Changing a minibinder against a flavin reductase-like protein

The target was a flavin reductase-like domain-containing protein from unclassified Chloroflexota.

Target sequence: MSVDPQELRRVGGHFATGVTVVTAEHGGVTCGLTVNAFMTVSLEPPLVLVSIGTASRSLPCVSSAERFGISVLSEDQEAVARVFAGKDDHKLARVPARRGLTGVPLVEGAIAWLECRTEQRFGAGDHVLFLARVEGLGARTGRPLLFFRGRYVRLAT

Starting binder: NKEETIKQLYKLLNILFNIQEELQEQLGDLGGDEGSPEGKKIKAKLEQVYEAIDKVEEMIEEARQ

Structure prediction before any mutation:
Amino acid sequence: MSVDPQELRRVGGHFATGVTVVTAEHGGVTCGLTVNAFMTVSLEPPLVLVSIGTASRSLPCVSSAERFGISVLSEDQEAVARVFAGKDDHKLARVPARRGLTGVPLVEGAIAWLECRTEQRFGAGDHVLFLARVEGLGARTGRPLLFFRGRYVRLAT
Amino acid sequence: NKEETIKQLYKLLNILFNIQEELQEQLGDLGGDEGSPEGKKIKAKLEQVYEAIDKVEEMIEEARQ
């Protein structure tokens, strides 16, 4: 018995999530990708997890960087999510970013952000899991961008 | 033939998901310029695909009855 990968994606998409952009810098090159596979793992120590596909062009950059940023997108940042989900090599040139306290890139306008240092990486099928220690974080008032059934959606008003 | 109907509906659903993914990628490749004439056309197509997916999923549910 085998599960169809597209059916897993379809069924799994019923678990509504926020949307993040993971950003890193290695060798003077800044990279980023859209990730909705984010979770908080532990409070003490403060650990989070992100899952990045092995086919991602950003995986080498994130893997080689010691640190990365996580920007939780606002409902106004749907276009930003699509930019960082695409194959465009000039992603960060098109989206305003800033540096966090640890020097990691962070997307401007996010409703929350985390500055992370990778502790462990795990191969998991066609993805790599990044378990990371949170070194800095913040949040502001705002409504989140959501992802549900493969669609960007908003909270009801 | 209920079983064959459901099989054909899932085939169609997979095609629609591939089209959805492609349109999302095309929008991302516009570099955030989704308000352009090209961006608006792609968004309209994406909305049509969303509607088609919803209808096919409904048909699958009905066929299972």
């Amino acid at each position: 018995m085998s599960v169809d990968p597209q059916e897993l994606r379809r069924v799994g998409g019923h678990f509504a999530t926020g949307v993040t952009v993971v950003t890193a810098e290695h060798g003077g090159v800044t990279c980023g990708l859209t990730v909705n596979a984010f979770m908080t793992v532990s409070l003490e120590p403060p650990l989070v997890l992100v899952s990045i596909g092995t086919a991602s062009r950003s995986l080498p950059c994130v893997s080689s960087a010691e640190r990365f940023g996580i920007s939780v997108l606002s409902e106004d940042q749907e276009a930003v999510a699509r930019v960082f989900a695409g194959k465009d090599d000039h992603k960060l040139a098109r989206v305003p970013a800033r540096r966090g306290l640890t020097g990691v890139p962070l997307v401007e306008g996010a409703i929350a952000w985390l500055e992370c240092r990778t502790e462990q990486r795990f191969g998991a099928g066609d993805h790599v899991l990044f378990l990371a220690r949170v070194e800095g974080l913040g949040a502001r008032t705002g409504r989140p961008l959501l992802f549900f059934r493969g669609r960007y959606v908003r909270l009801a008003t | 033939n209920k079983e064959e109907t459901i099989k054909q509906l899932y085939k169609l659903l997979n095609i629609l998901f591939n089209i959805q993914e492609e349109l999302q990628e095309q929008l991302g490749d516009l570099g955030g310029d989704e308000g352009s004439p090209e961006g608006k056309k792609i968004k309209a197509k994406l909305e049509q695909v969303y509607e088609a997916i919803d209808k096919v999923e409904e048909m699958i549910e009905e066929a299972r009855q």

Every structure and binding outcome here was computed, and none was measured.

Round 1 combined K7→A, P37→E and Y50→D in the binder. Relative to the starting design, our first reference, predicted affinity fell. The variant could not be placed reliably on the target. K7 and P37 had made no lasting contacts, while Y50, on the second helix, had lain against the target's R151 and formed a backbone hydrogen bond with it. Losing that ring is the likeliest cause, though the swaps were not separated.

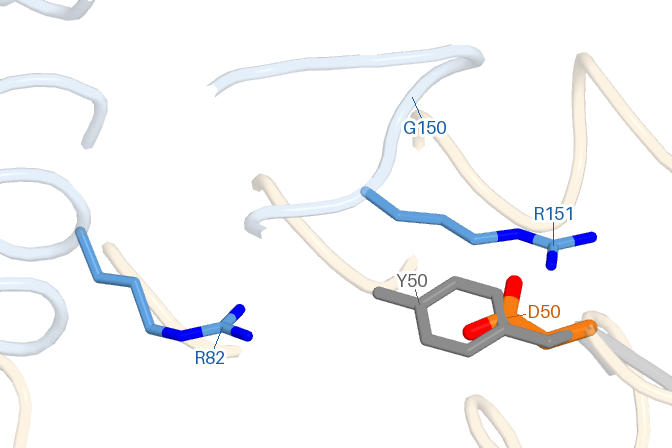
Y50→D near the target's R82, G150 and R151, with the old side chain in gray, the new one in orange and target residues in blue. Each close-up shows one of several predicted models, with close polar atoms joined by dashes; a bond that most other predictions lack is treated as absent in the text.

In round 2, E21→K, Y50→G and I53→M made for a far worse predicted binder, with no dependable pose. E21, on the first helix, had formed a salt bridge with the target's R9, which lysine would be expected to repel. Glycine removed the ring beside the target's R151 and tends to loosen helices, while I53 had only grazed that arginine.

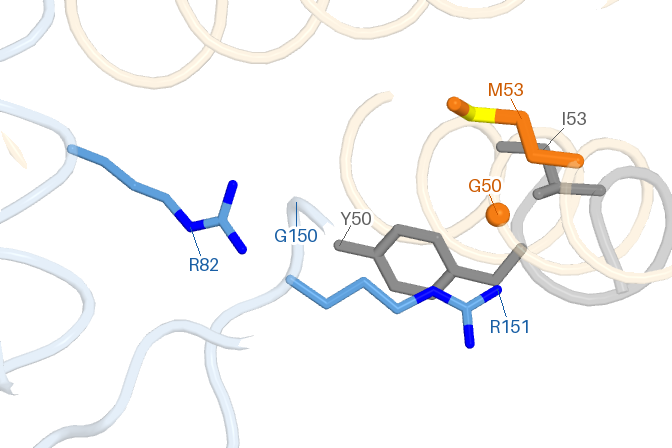
Y50→G and I53→M near the target's R82, G150 and R151.

The L46→F variant of round 3 seemed, in the model, to bind far less strongly than the reference. L46, on the second helix, had only brushed the target's R82, so its contacts do not explain why the pose became uncertain. Perhaps there was no room for a rigid ring.

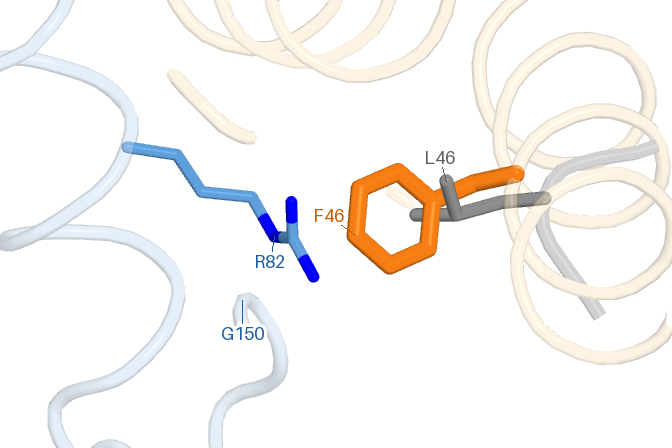
L46→F near the target's R82 and G150.

On the prediction for round 4, F17→Y, E21→D and D29→K, all on the first helix, would make binding stronger. Y17 rested on the target's R10 as phenylalanine had, and the shorter D21 kept the salt bridge to its R9. D29 had skimmed the target's G86 and K87, whereas K29 found no regular partner. Elsewhere, the binder's Y10 settled against the target's E7, and E25 lost its salt bridge to the target's K87. No single swap could be credited, and all three entered the reference.

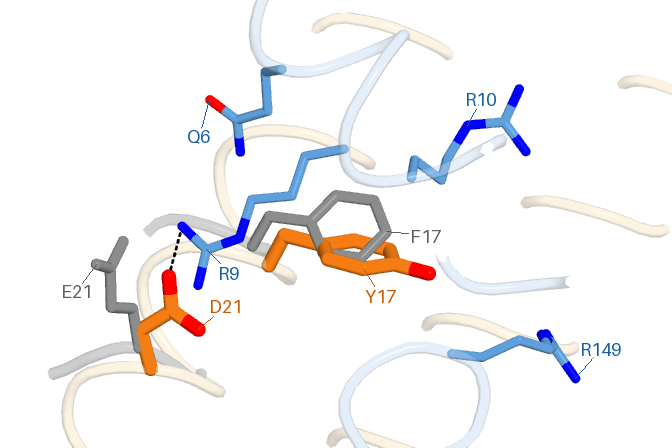
F17→Y and E21→D with the target's Q6, R9, R10 and R149.

In silico, round 5's Y50→L lowered affinity. Leucine still leaned on the target's R151, but the backbone hydrogen bond disappeared. The binder's L13 also lost contact with the target's R10, and Q24 lost a hydrogen bond to the backbone of the target's G150. A flat aromatic ring probably suits arginine better than a branched hydrocarbon does, and may help seat the rest of the binder.

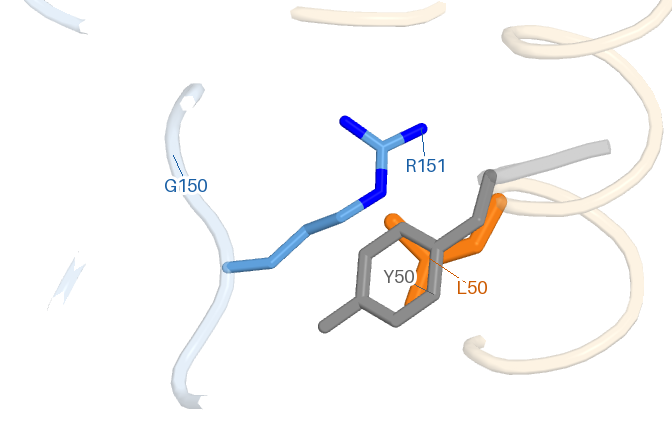
Y50→L beside the target's G150 and R151.

Round 6 introduced G28→E, Y50→I and D54→Y, and the result was a steep decline in predicted binding. No trustworthy pose emerged. G28, on the first helix, had sat just against the target's R82 and V83, where glutamate might not fit. The other swaps removed both the ring at 50 and the acid at 54, which had formed salt bridges with the target's R149 and R151. Any of these could have contributed.

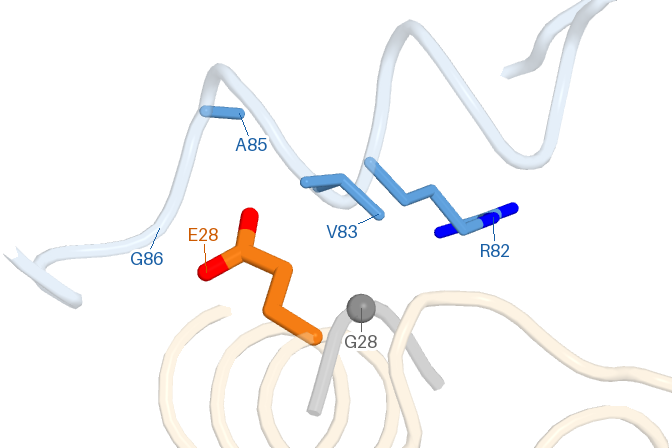
G28→E near the target's R82, V83, A85 and G86.

Round 7 brought Q24→N, G32→L and A63→V, and computed affinity rose relative to the reference. N24 kept glutamine's hydrogen bond to the target's R82 but gave up its contacts with the target's G150 and Y152. In the binder's loop, where glycine had touched nothing consistently, L32 lay against the target's A79 and V80. Position 63 stayed out of the interface.

The binder's G28 also gained a backbone hydrogen bond to the target's R94, although Y50 lost its backbone bond to the target's R151 and K43 came close to the similarly charged target R82. The new hydrophobic contact at 32 is a plausible source of the gain, but it was never tested alone. All three swaps were carried forward.

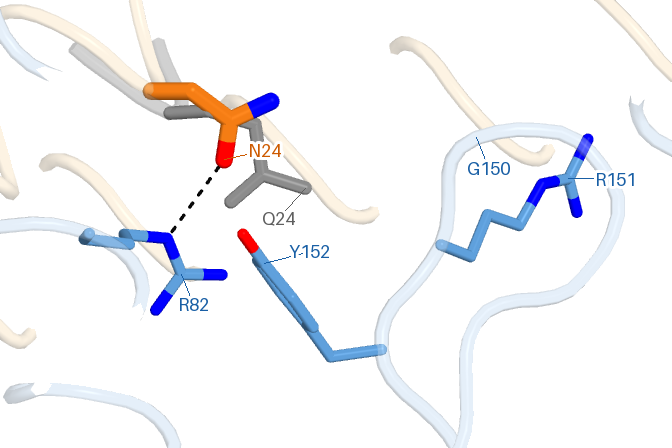
Q24→N with the target's R82, G150, R151 and Y152.

In round 8, L27→A, E34→S and Y50→H made for a much poorer binder in the model. A27, on the first helix, still touched the target's R82, with less side chain to offer. E34, in the loop, had nestled against the target's A79 and R82 and formed a salt bridge with the latter, whereas serine merely grazed A79. The backbone bonds from G28 and K29 to the target's R94 vanished too. H50 stayed on the target's R151 and even recovered the backbone hydrogen bond there, so that bond was evidently not enough. A looser hold around R82 may explain part of the drop.

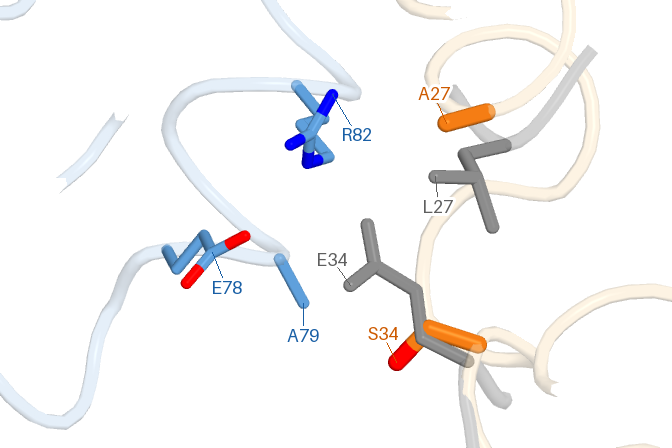
E34→S and L27→A near the target's E78, A79 and R82.

Round 9's Y50→K variant appeared to bind far more weakly than the reference, by prediction, and had no reliable pose. This lone swap replaced the ring lying on the target's R151 with a flexible, positive side chain. Lost packing plus repulsion would explain why it fared worse than leucine had.

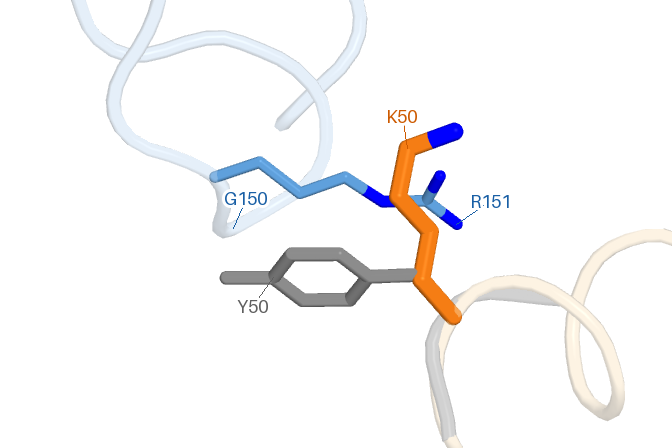
Y50→K beside the target's G150 and R151, with the variant laid onto the earlier design's pose.

As predicted for round 10, Y10→F, K29→R and D54→E would make binding weaker. The contacts hardly explained it. On the first helix, F10 rested on the target's E7, where tyrosine had lightly touched the target's E7 and R10. R29 kept the backbone bond to the target's R94, and E54 kept the salt bridges to its R149 and R151. The missing hydroxyl at 10 or the longer acid at 54 may have mattered.

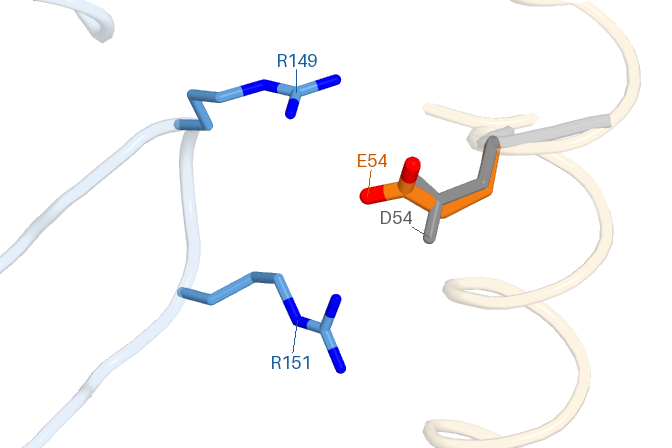
D54→E with the target's R149 and R151.

In silico, Y10→N, Y17→D and D54→T lowered affinity sharply in round 11. Polar contacts did appear: N10 hydrogen-bonded to the target's R10, D17 traded ring packing for a salt bridge with it, and the binder's N14 bonded to the target's D4, Q6 and R10. But T54 could not replace aspartate's salt bridges to the target's R149 and R151, and E57 lost its own to the target's R10. Exposed polar bonds compete with water, and these apparently did not repay the loss of the rings and the acid.

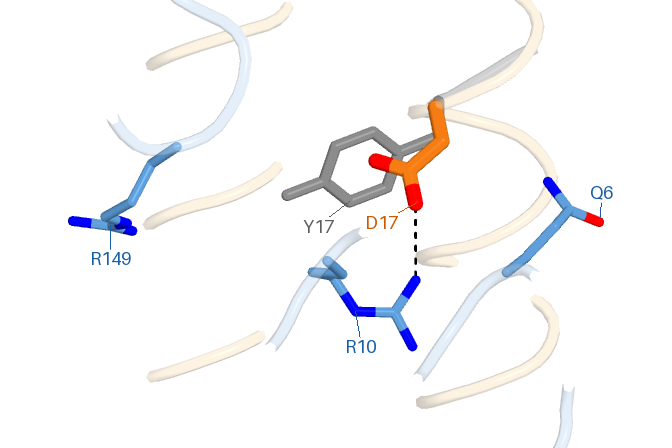
Y17→D near the target's Q6, R10 and R149.

Round 12 introduced R64→K and produced no real shift in predicted binding. Near the end of the second helix, neither side chain made a lasting contact with the target, and the charge was unchanged. The reference kept arginine.

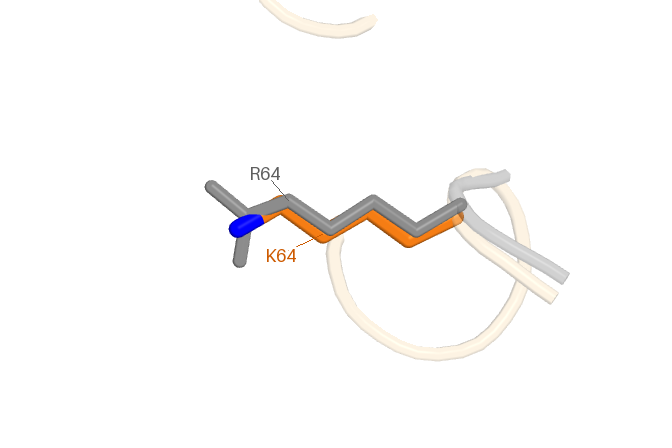
R64→K, with no target residue close enough to be drawn.

Round 13 tried N14→K on the first helix, and predicted affinity was raised. Lysine lay against the target's Q6, as asparagine had, but its neighbors rearranged. The binder's Y10 now pressed on the target's Q6 and R10, Y17 moved from the target's R10 to its R9, and N18 lost a hydrogen bond to the target's Q6. The gain belonged to this swap alone, perhaps because it seated the helix more snugly. K14 joined the reference.

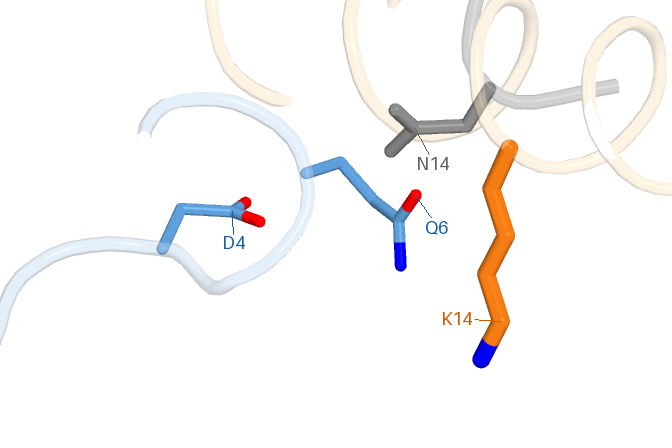
N14→K near the target's D4 and Q6.

In round 14, Y10→M, E25→K and R64→K made for a worse modelled binder. Y10 had covered the target's Q6, E7 and R10 and hydrogen-bonded to that arginine, while methionine reached only E7. E25, on the first helix, had touched the target's G86 and bonded to the backbone of its K87. Lysine did neither, although it removed an acid from beside the target's D88. In this reference R64 had a salt bridge to the target's E7, which K64 lacked, so the previously neutral swap could not be assumed harmless.

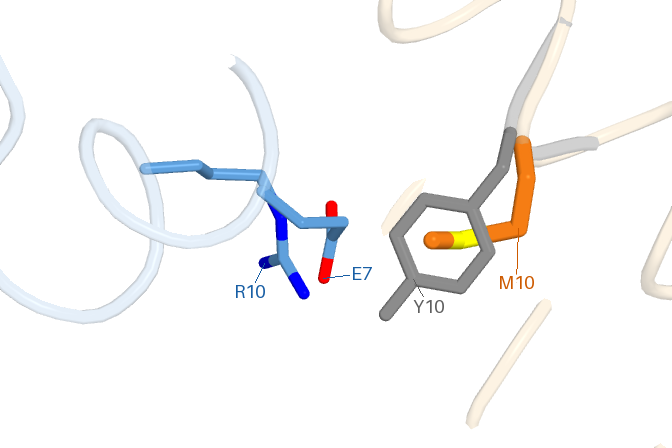
Y10→M near the target's E7 and R10, with the old binder laid onto the new pose.

The K29→N variant of round 15 seemed, by computation, to bind about as strongly as the reference. Its backbone hydrogen bond to the target's R94 survived, as it had with arginine, which suggests that the side chain here mattered little. The binder's E25 drew away from the target's G86 and D88. K29 was retained.

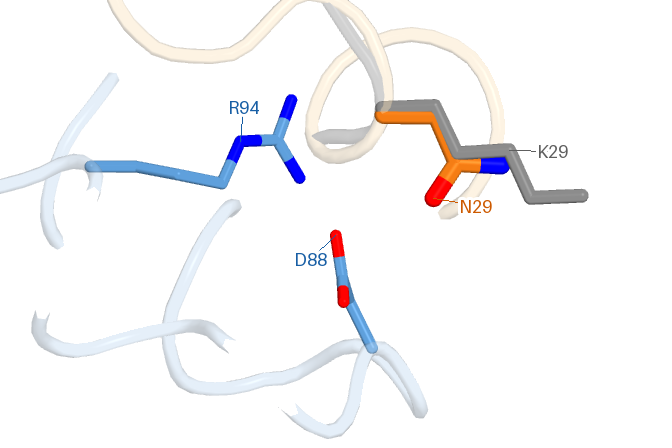
K29→N near the target's D88 and R94.

On round 16's prediction, L13→F, N24→K and E34→K would make binding far weaker. The pose was uncertain, so only the old contacts offered clues. L13, on the first helix, had rested on the target's R10, N24 had hydrogen-bonded to its R82, and E34 had formed a salt bridge with R82. Surrounding that arginine with lysines probably turned attraction into repulsion, and the bulkier F13 may have added strain.

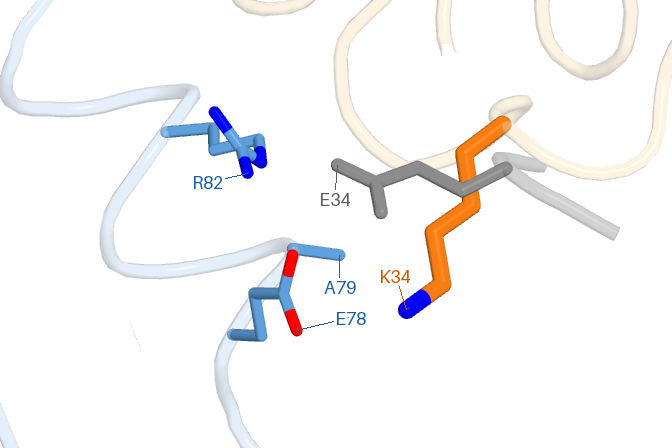
E34→K near the target's E78, A79 and R82.

In silico, round 17's L13→E, E25→K and E34→T greatly lowered affinity and left no credible pose. The swaps removed the leucine on the target's R10, the glutamate bonded to the backbone of its K87, and the acid paired with its R82. Even a potential salt bridge from E13 to the target's R10 did not rescue the combination.

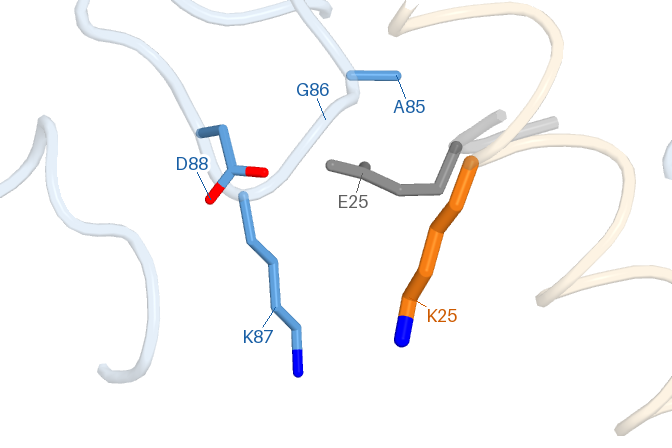
E25→K near the target's A85, G86, K87 and D88.

The best design overall came from round 13 and carried N14→K, F17→Y, E21→D, Q24→N, D29→K, G32→L and A63→V. It was predicted to bind far better than the starting design, with a confidently modelled interface.

Final binder: NKEETIKQLYKLLKILYNIQDELNEQLGKLGLDEGSPEGKKIKAKLEQVYEAIDKVEEMIEEVRQ

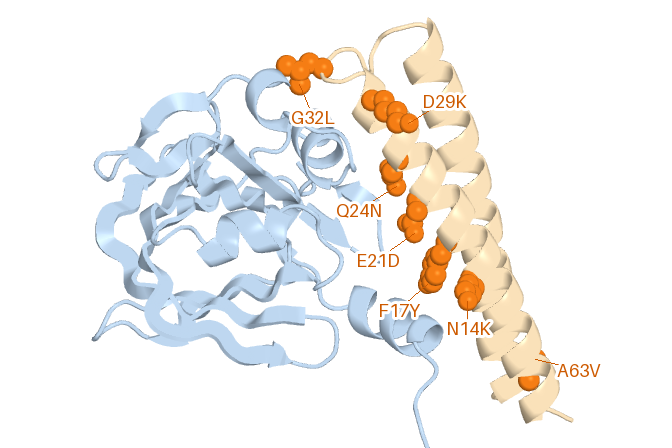
The final complex, with the target in pale blue, the binder in pale orange and side chains that differ from the start as orange spheres.

The predictions favor a binder that meets this target's arginines with both acids and packing side chains. At the target's R149 and R151, that means tyrosine at binder position 50 and acids at 54 and 57, with aspartate the best-supported choice at 54. Around the target's R82, they favor L27, a neutral hydrogen-bonding side chain at 24 and glutamate at 34, with L32 on the nearby target A79. Along the target's Q6, E7, R9 and R10, they favor tyrosines at 10 and 17, leucine at 13, lysine at 14 and an acid at 21. E25 and the backbone at 28 and 29 hold the target's loop at G86, K87 and R94, with some freedom in the side chain at 29.

The predictions argue most clearly against replacing Y50 or putting phenylalanine at 46, since lone swaps at those positions hurt. With less certainty, because the swaps came in groups, they also disfavor lysine at 21, 24, 25 or 34, removing the acid at 34 or 54, and trading the first helix's aromatic rings for small polar side chains.